Researcher: A lysine stands out from one helix of this site, with an arginine beside it and aromatic side chains nearby. The target is a bacterial orphan protein, or possibly one domain of it, and the binder is a nanobody.

Target: MSKMKKWASALIAAALLSTGASANTQDYKLVTVAGYLNFYLLNLNACEDFHPSVRSAAYEAEKSLYPLLDKLYNKMGGVDGENQKMVAEIVMKRRNMLNSQIADGDFTIEHCQAIVKILSEDGLDKTLLSALN

Starting nanobody: QVQLQESGGGLVQAGGSLRLSCTTSGFTSDINIYSWFRQAPGEEREFVGAIFDSSGSTYYADSVKGRFTISRDNAKNTFYLQMNSLKTEDTAVYYCAALTFNPRSLRPEHYWGQGTQVTVSS

The predicted pose of the binder on its target:
């Protein structure tokens, strides 16, 4: 994959700010948020590639992620270390699972419409995203 | 959905060892990350370590590196926290957790066990 969306592949280690949780706990929360946001980004990119009828709606939903990805980028420091490896593991696992879903014929227009509805109407998990505050 | 149950907590003297178990059930093929957290009285729940489903790679909080080891037994749908060289600071309720990125689900999910008490006496 090319450097698909310049910030999707580049994370920097967070400059640690006092949060009341240990640095390792805050880092793990940010890693899980990175996995969470990349889950939706990968699905939407595949929707744009494989389902022309939903391409425009998927792109609008993808744009709604950009402010959250910007916050994540600012919270995560450079792209090195164990945090980067953990994010890469999550993203690689999800990418492989998505490829299997596509190969099985289970990556449908209806799946894409449901993903778009989550991002445009229902909202993302606010408790998980609170790590970005 | 995924269900988790911890076991193996108890009282142990400083310098001792204890092994915690977490049995998983439900849609366990959806689990990407198996993890342990702990919560001491009056503190926020903190990360202890994790093992990744696909690679088997392990990650640990600095406070436990070299003393704690996470492993899995897929045949038993169980993962473990082996705790060695225990310190009084390790006293806490320990929780196992699972993070899913189900390919056919529309939402990633984070599942938690009920917790098991570990008390390290001096």

Modeller: All structures and outcomes here are computed, so real binding may differ. Numbering is sequential along each chain, with no antibody scheme.

Researcher: Take the binder edits A50→F, F52→K, Y59→V and S105→Y. F52 and Y59 cover the target helix around M86, while A50 and S105 make only glancing contact.

Modeller: Computed binding goes down sharply, and no reliable pose emerges. Removing both aromatic rings may be responsible, though the edits cannot be separated. The starting design remains the template, the best so far.

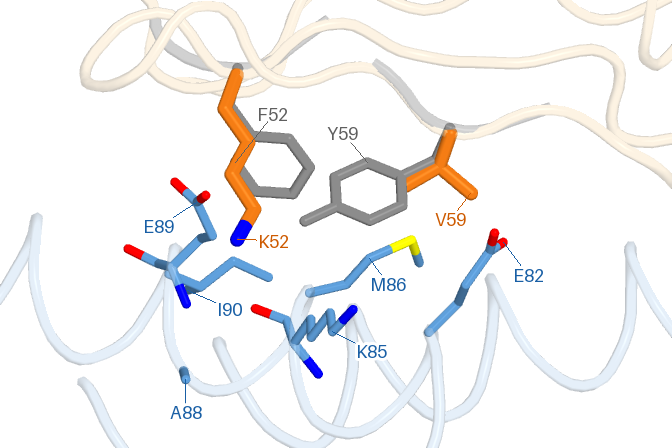
F52→K and Y59→V overlaid on the earlier pose near target M86, E89 and I90, with old side chains gray, new ones orange and target residues blue. Each close-up shows one of several predicted models, with close polar atoms joined by dashes; some don't hold up in repeat predictions, and the text doesn't count them.

Researcher: What about N32→D in CDR1, where the asparagine rests against target K93?

Modeller: Predicted binding is greatly improved, making this the template. D32 forms salt bridges with target K93 and R94, so the gain probably comes from adding a complementary charge at nearly the same size.

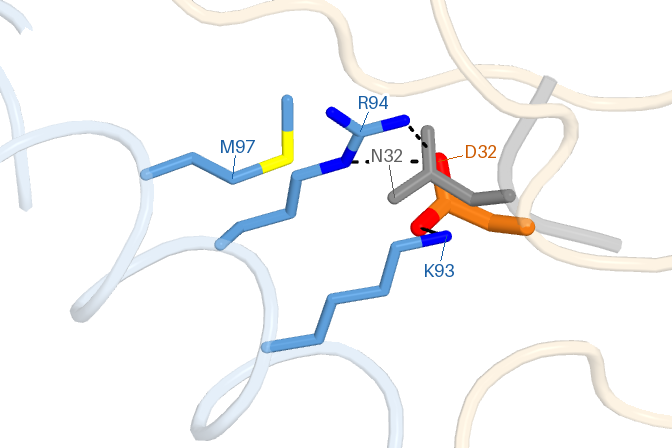
N32→D beside target K93, R94 and M97.

Researcher: And D53→S with S54→V? D53 pairs with target K93, while S54 touches it and hydrogen-bonds to target E89.

Modeller: The variant comes out behind in the prediction. S53 hydrogen-bonds to K93 and V54 still touches it, but valine has no hydroxyl for E89, a plausible cost.

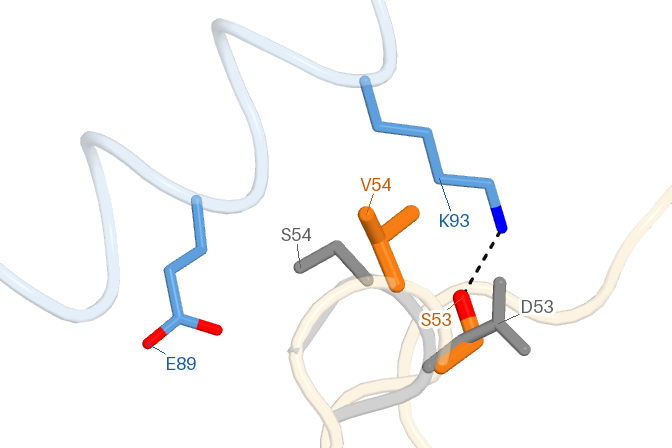
D53→S and S54→V with target E89 and K93.

Researcher: How do S29→E and T58→N fare? S29 grazes target R94, and T58 shares a backbone hydrogen bond with target A21.

Modeller: Predicted binding is reduced. E29 finds no stable partner, N58 keeps the backbone bond, and binder F101 loses target F39. The local contacts offer no clear cause.

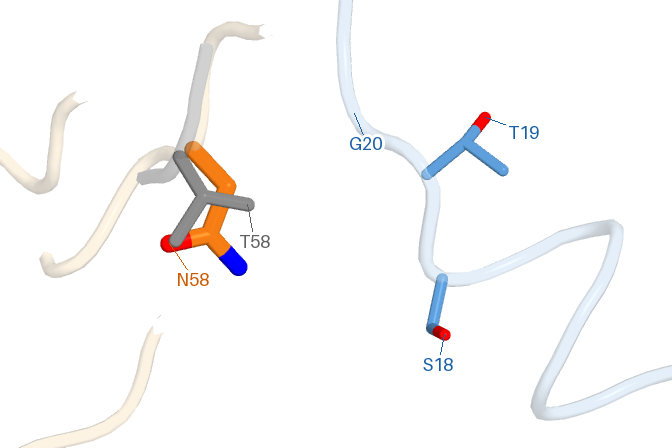
T58→N near target S18, T19 and G20.

Researcher: In CDR3, L99 lies against target T32, and N102 brushes target F39 and R94. What do L99→G and N102→R do?

Modeller: They are predicted to be very harmful, leaving the pose uncertain. Glycine removes hydrophobic packing and arginine brings like charge near R94; either could contribute.

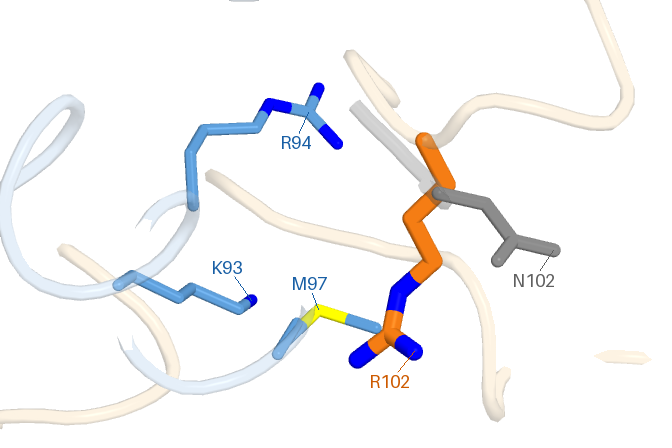
N102→R near target K93, R94 and M97.

Researcher: Suppose D53→S comes with T100→G. D53 has its salt bridge to target K93, and T100 hydrogen-bonds to target R94.

Modeller: Computed binding goes up, and both edits enter the template. S53 hydrogen-bonds to K93, while G100 only skims target Y36 and R94. The pose shifts: binder D32 reaches target Y36 and binder I33 meets target Y28, though some other contacts go. Glycine may let the loop settle differently.

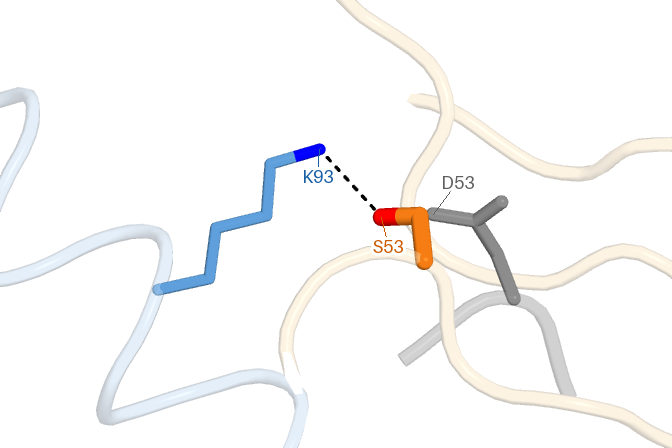
D53→S beside target K93.

Researcher: What of D32→E and I33→R? D32 engages target Y36, K93 and R94, and I33 sits against target Y28 and I90.

Modeller: This variant badly underperforms in silico. It docks differently, with E32 on target R95 and N99, and R33 paired with target D49. The original site probably cannot accommodate the longer acid, the new positive charge, or both.

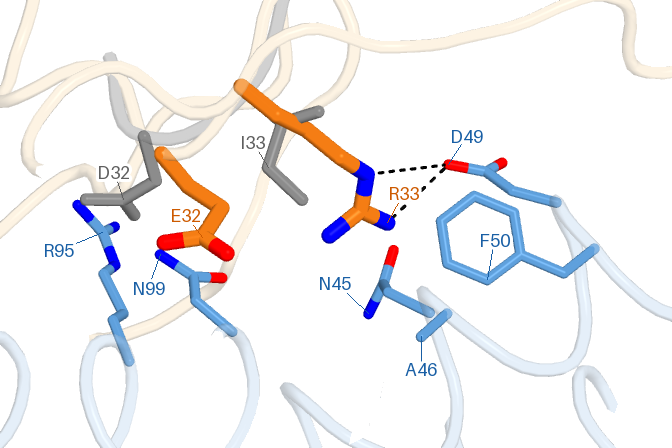
D32→E and I33→R near target D49, F50, R95 and N99, with the old binder overlaid on the new pose.

Researcher: Consider I33→V, Y34→M, F101→W and S105→R. I33 touches target Y28 and I90, Y34 has no regular partner, F101 nestles among target Y36, F39, Y40 and R94, and S105 grazes target I118.

Modeller: The set comes out ahead in the prediction and becomes the template. V33 and W101 keep the same partners, M34 has none, and R105 stays marginal. Binder F52 regains target I90, and binder S54 bonds to target E89. Tryptophan may fill the aromatic patch better, but no edit is isolated.

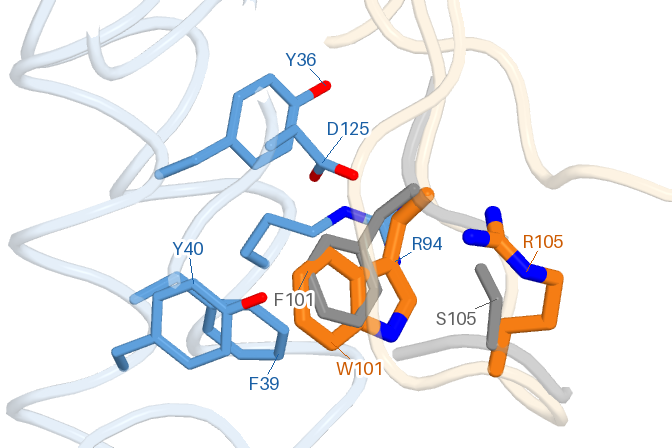
F101→W and S105→R with target Y36, F39, Y40, R94 and D125.

Researcher: And S53→D, G100→T, W101→F and H110→R? S53 bonds to target K93, G100 skims target Y36, W101 occupies the aromatic patch, and H110 touches target T127.

Modeller: Predicted binding is greatly reduced. In a different pose, D53 and T100 lack stable contacts, F101 lies by target V87, and R110 pairs with target D49. The combined CDR3 changes may undo that loop's fit.

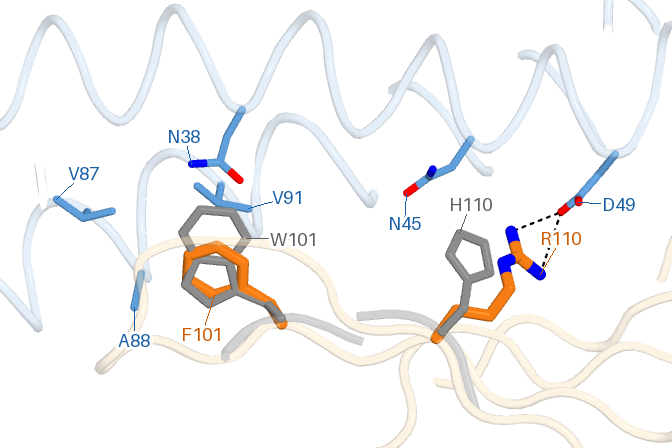
W101→F and H110→R near target D49, V87, A88 and V91, with the old binder overlaid on the new pose.

Researcher: What follows from D30→W, A50→W, S55→H and R105→I? S55 hydrogen-bonds to target E89; the others touch the target only lightly.

Modeller: Computed binding goes down steeply. W30 bonds through backbone to target R94, H55 loses the E89 bond, and I105 remains marginal. W50 presses on target Y28, V31, T32 and M86 while binder V33 loses its packing, suggesting that added bulk displaces useful contacts.

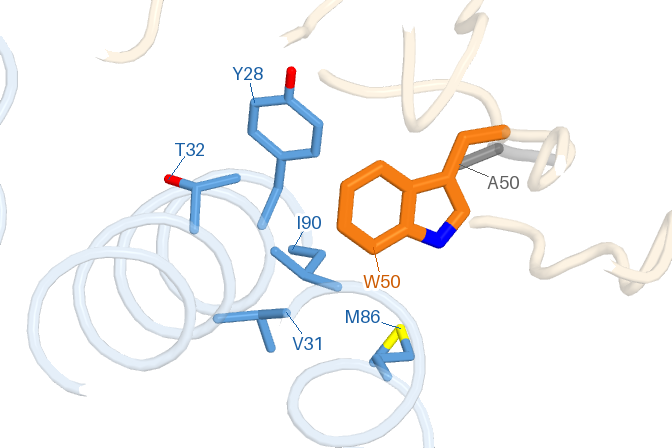
A50→W among target Y28, V31, T32 and M86.

Researcher: How about W101→F with N102→R? W101 sits in the aromatic patch, and N102 has no lasting contact.

Modeller: The pair comes out far behind in the prediction. F101 misses target Y40, R102 finds no partner, and binder V33 loses its packing. Either the smaller ring or extra charge near target R94 could be at fault.

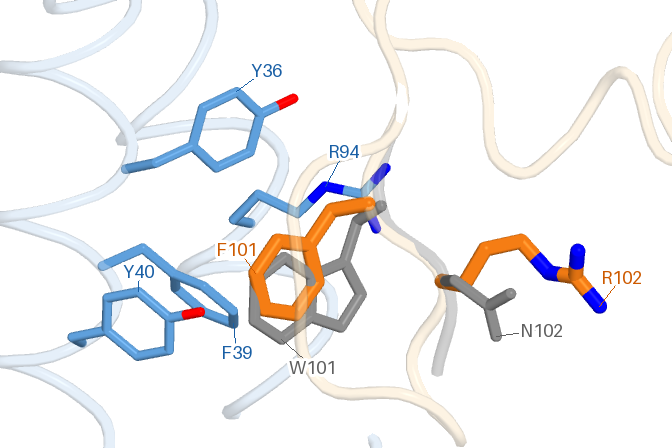
W101→F and N102→R with target Y36, F39, Y40 and R94.

Researcher: Now F52→Y, S53→R, L99→N and P108→E. On the target, F52 covers M86, E89 and I90, S53 bonds to K93, L99 meets T32 and Y36, and P108 meets Y36 and L128.

Modeller: Together they are predicted to be very harmful, and the binder has no dependable placement. Polar replacements around Y36 and an arginine facing K93 are both plausible causes.

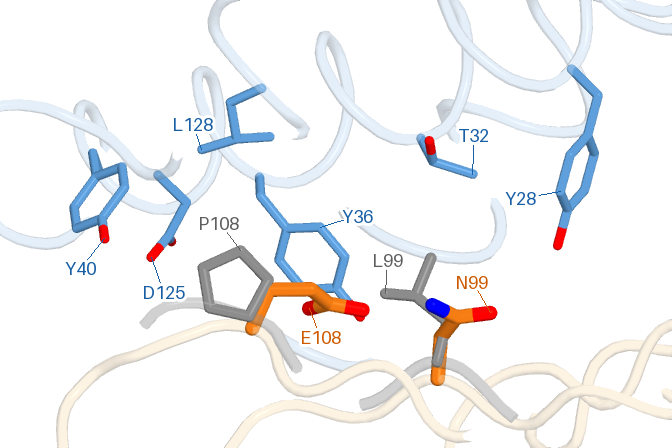
L99→N and P108→E overlaid on the earlier pose near target T32, Y36 and L128.

Researcher: What does D32→W do alone, given the aspartate's bonds to target Y36, K93 and R94?

Modeller: Predicted binding is sharply reduced. W32 lies against target G35, I90, K93 and R94, but the salt bridges and hydrogen bond vanish, as does binder V33's packing. Bulk apparently cannot replace the charge.

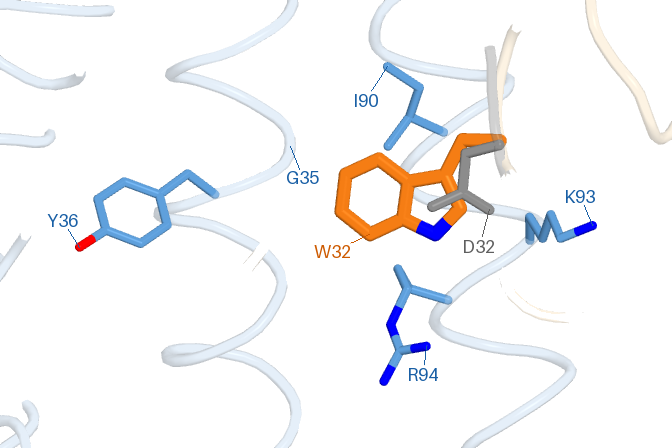
D32→W with target Y36, I90, K93 and R94.

Researcher: And S35→R with L99→G? S35 brushes target Y28, while L99 leans on target T32 and Y36.

Modeller: In silico, the variant underperforms by a wide margin. The binder relocates, with R35 bonding to target N99 near the like charge of target R95, which G99 grazes. Crowding by arginine or loss of leucine packing may disfavor the original pose.

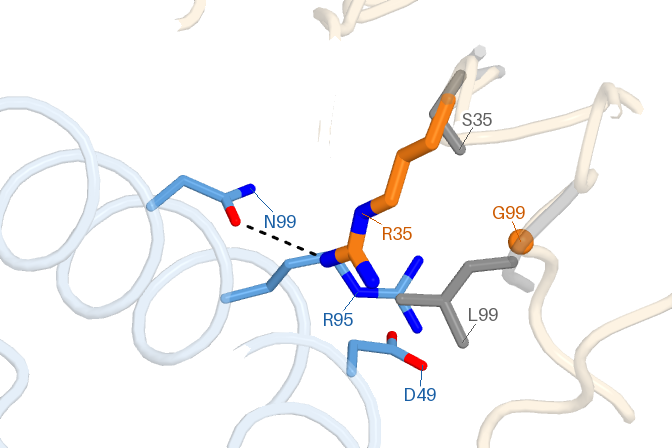
S35→R and L99→G near target D49, R95 and N99, with the old binder overlaid on the new pose.

Researcher: Take W101→L and P108→E. W101 contacts the aromatic patch, and P108 touches target Y36 and L128.

Modeller: Computed binding goes far down. L101 retains only target F39, while E108 keeps Y36 and gains a salt bridge to target R94. That bridge seemingly cannot repay the lost packing.

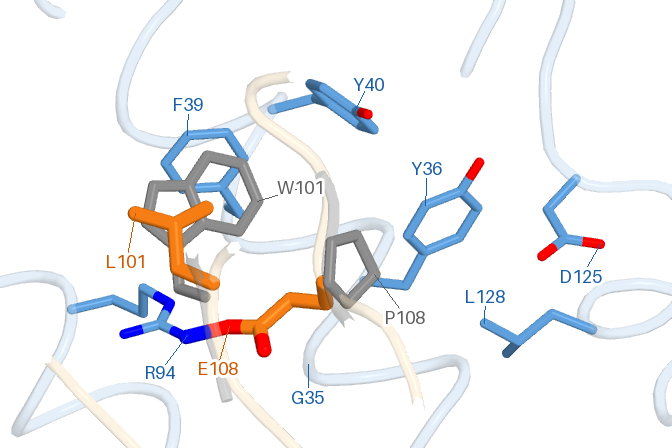
W101→L and P108→E with target Y36, F39, Y40, R94 and L128.

Researcher: What about L106→H? The leucine rests on target H111, A114 and I115, and its backbone bonds to target Y40.

Modeller: The edit is predicted to be harmless but brings no gain, so the template keeps leucine. Histidine makes the same contacts, and the backbone bond presumably needs no particular side chain.

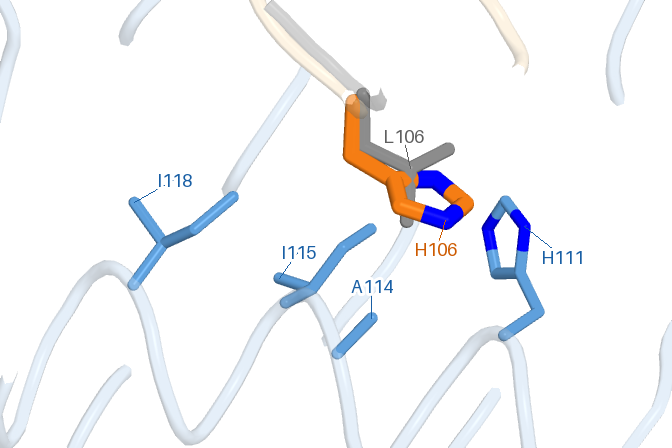
L106→H beside target H111, A114 and I115.

Researcher: And S53→D alone, where serine hydrogen-bonds to target K93?

Modeller: Predicted binding is essentially unchanged, and serine stays. D53 restores the salt bridge, perhaps adding little because binder D32 already pairs with K93. This hints that S54→V and T100→G drove the earlier outcomes involving D53→S, although the templates differ.

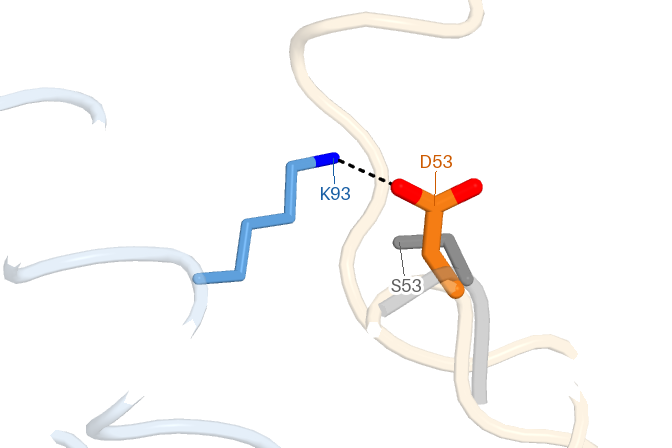
S53→D beside target K93.

Researcher: Which design is best overall?

Modeller: The template carrying N32→D, I33→V, Y34→M, D53→S, T100→G, F101→W and S105→R. It far outperforms the start in silico, with a confidently modelled interface.

Its sequence: QVQLQESGGGLVQAGGSLRLSCTTSGFTSDIDVMSWFRQAPGEEREFVGAIFSSSGSTYYADSVKGRFTISRDNAKNTFYLQMNSLKTEDTAVYYCAALGWNPRRLRPEHYWGQGTQVTVSS

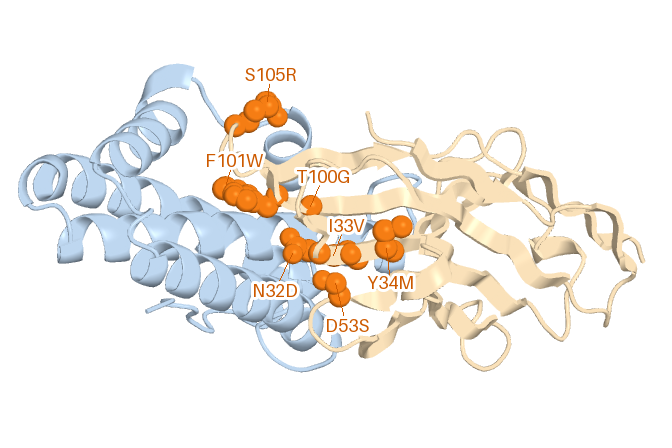
The final complex, with the target pale blue, the binder pale orange and side chains that differ from the start as orange spheres.

Researcher: What does this target want from a binder?

Modeller: Most clearly, the predictions favor a short acid at binder position 32, facing target K93, R94 and Y36. Combined edits suggest a large aromatic at 101 for target Y36, F39 and Y40, supported by nonpolar side chains at 33, 99 and 108 and perhaps glycine at 100.

In the modelled interface, binder F52 and Y59 cover target M86, and serines at 54, 55 and 57 bond to target E89. Binder F37 and F47 meet target Y28, and binder K65 and R107 pair with target E82 and D125, though no edit tests those four positions.

Binder position 53 accepts serine or aspartate, and 106 leucine or histidine. The predictions disfavor tryptophan at 32, along with combinations that enlarge 50, shrink 101, strip packing from 99 or 108, or put arginine at 33, 35 or 102.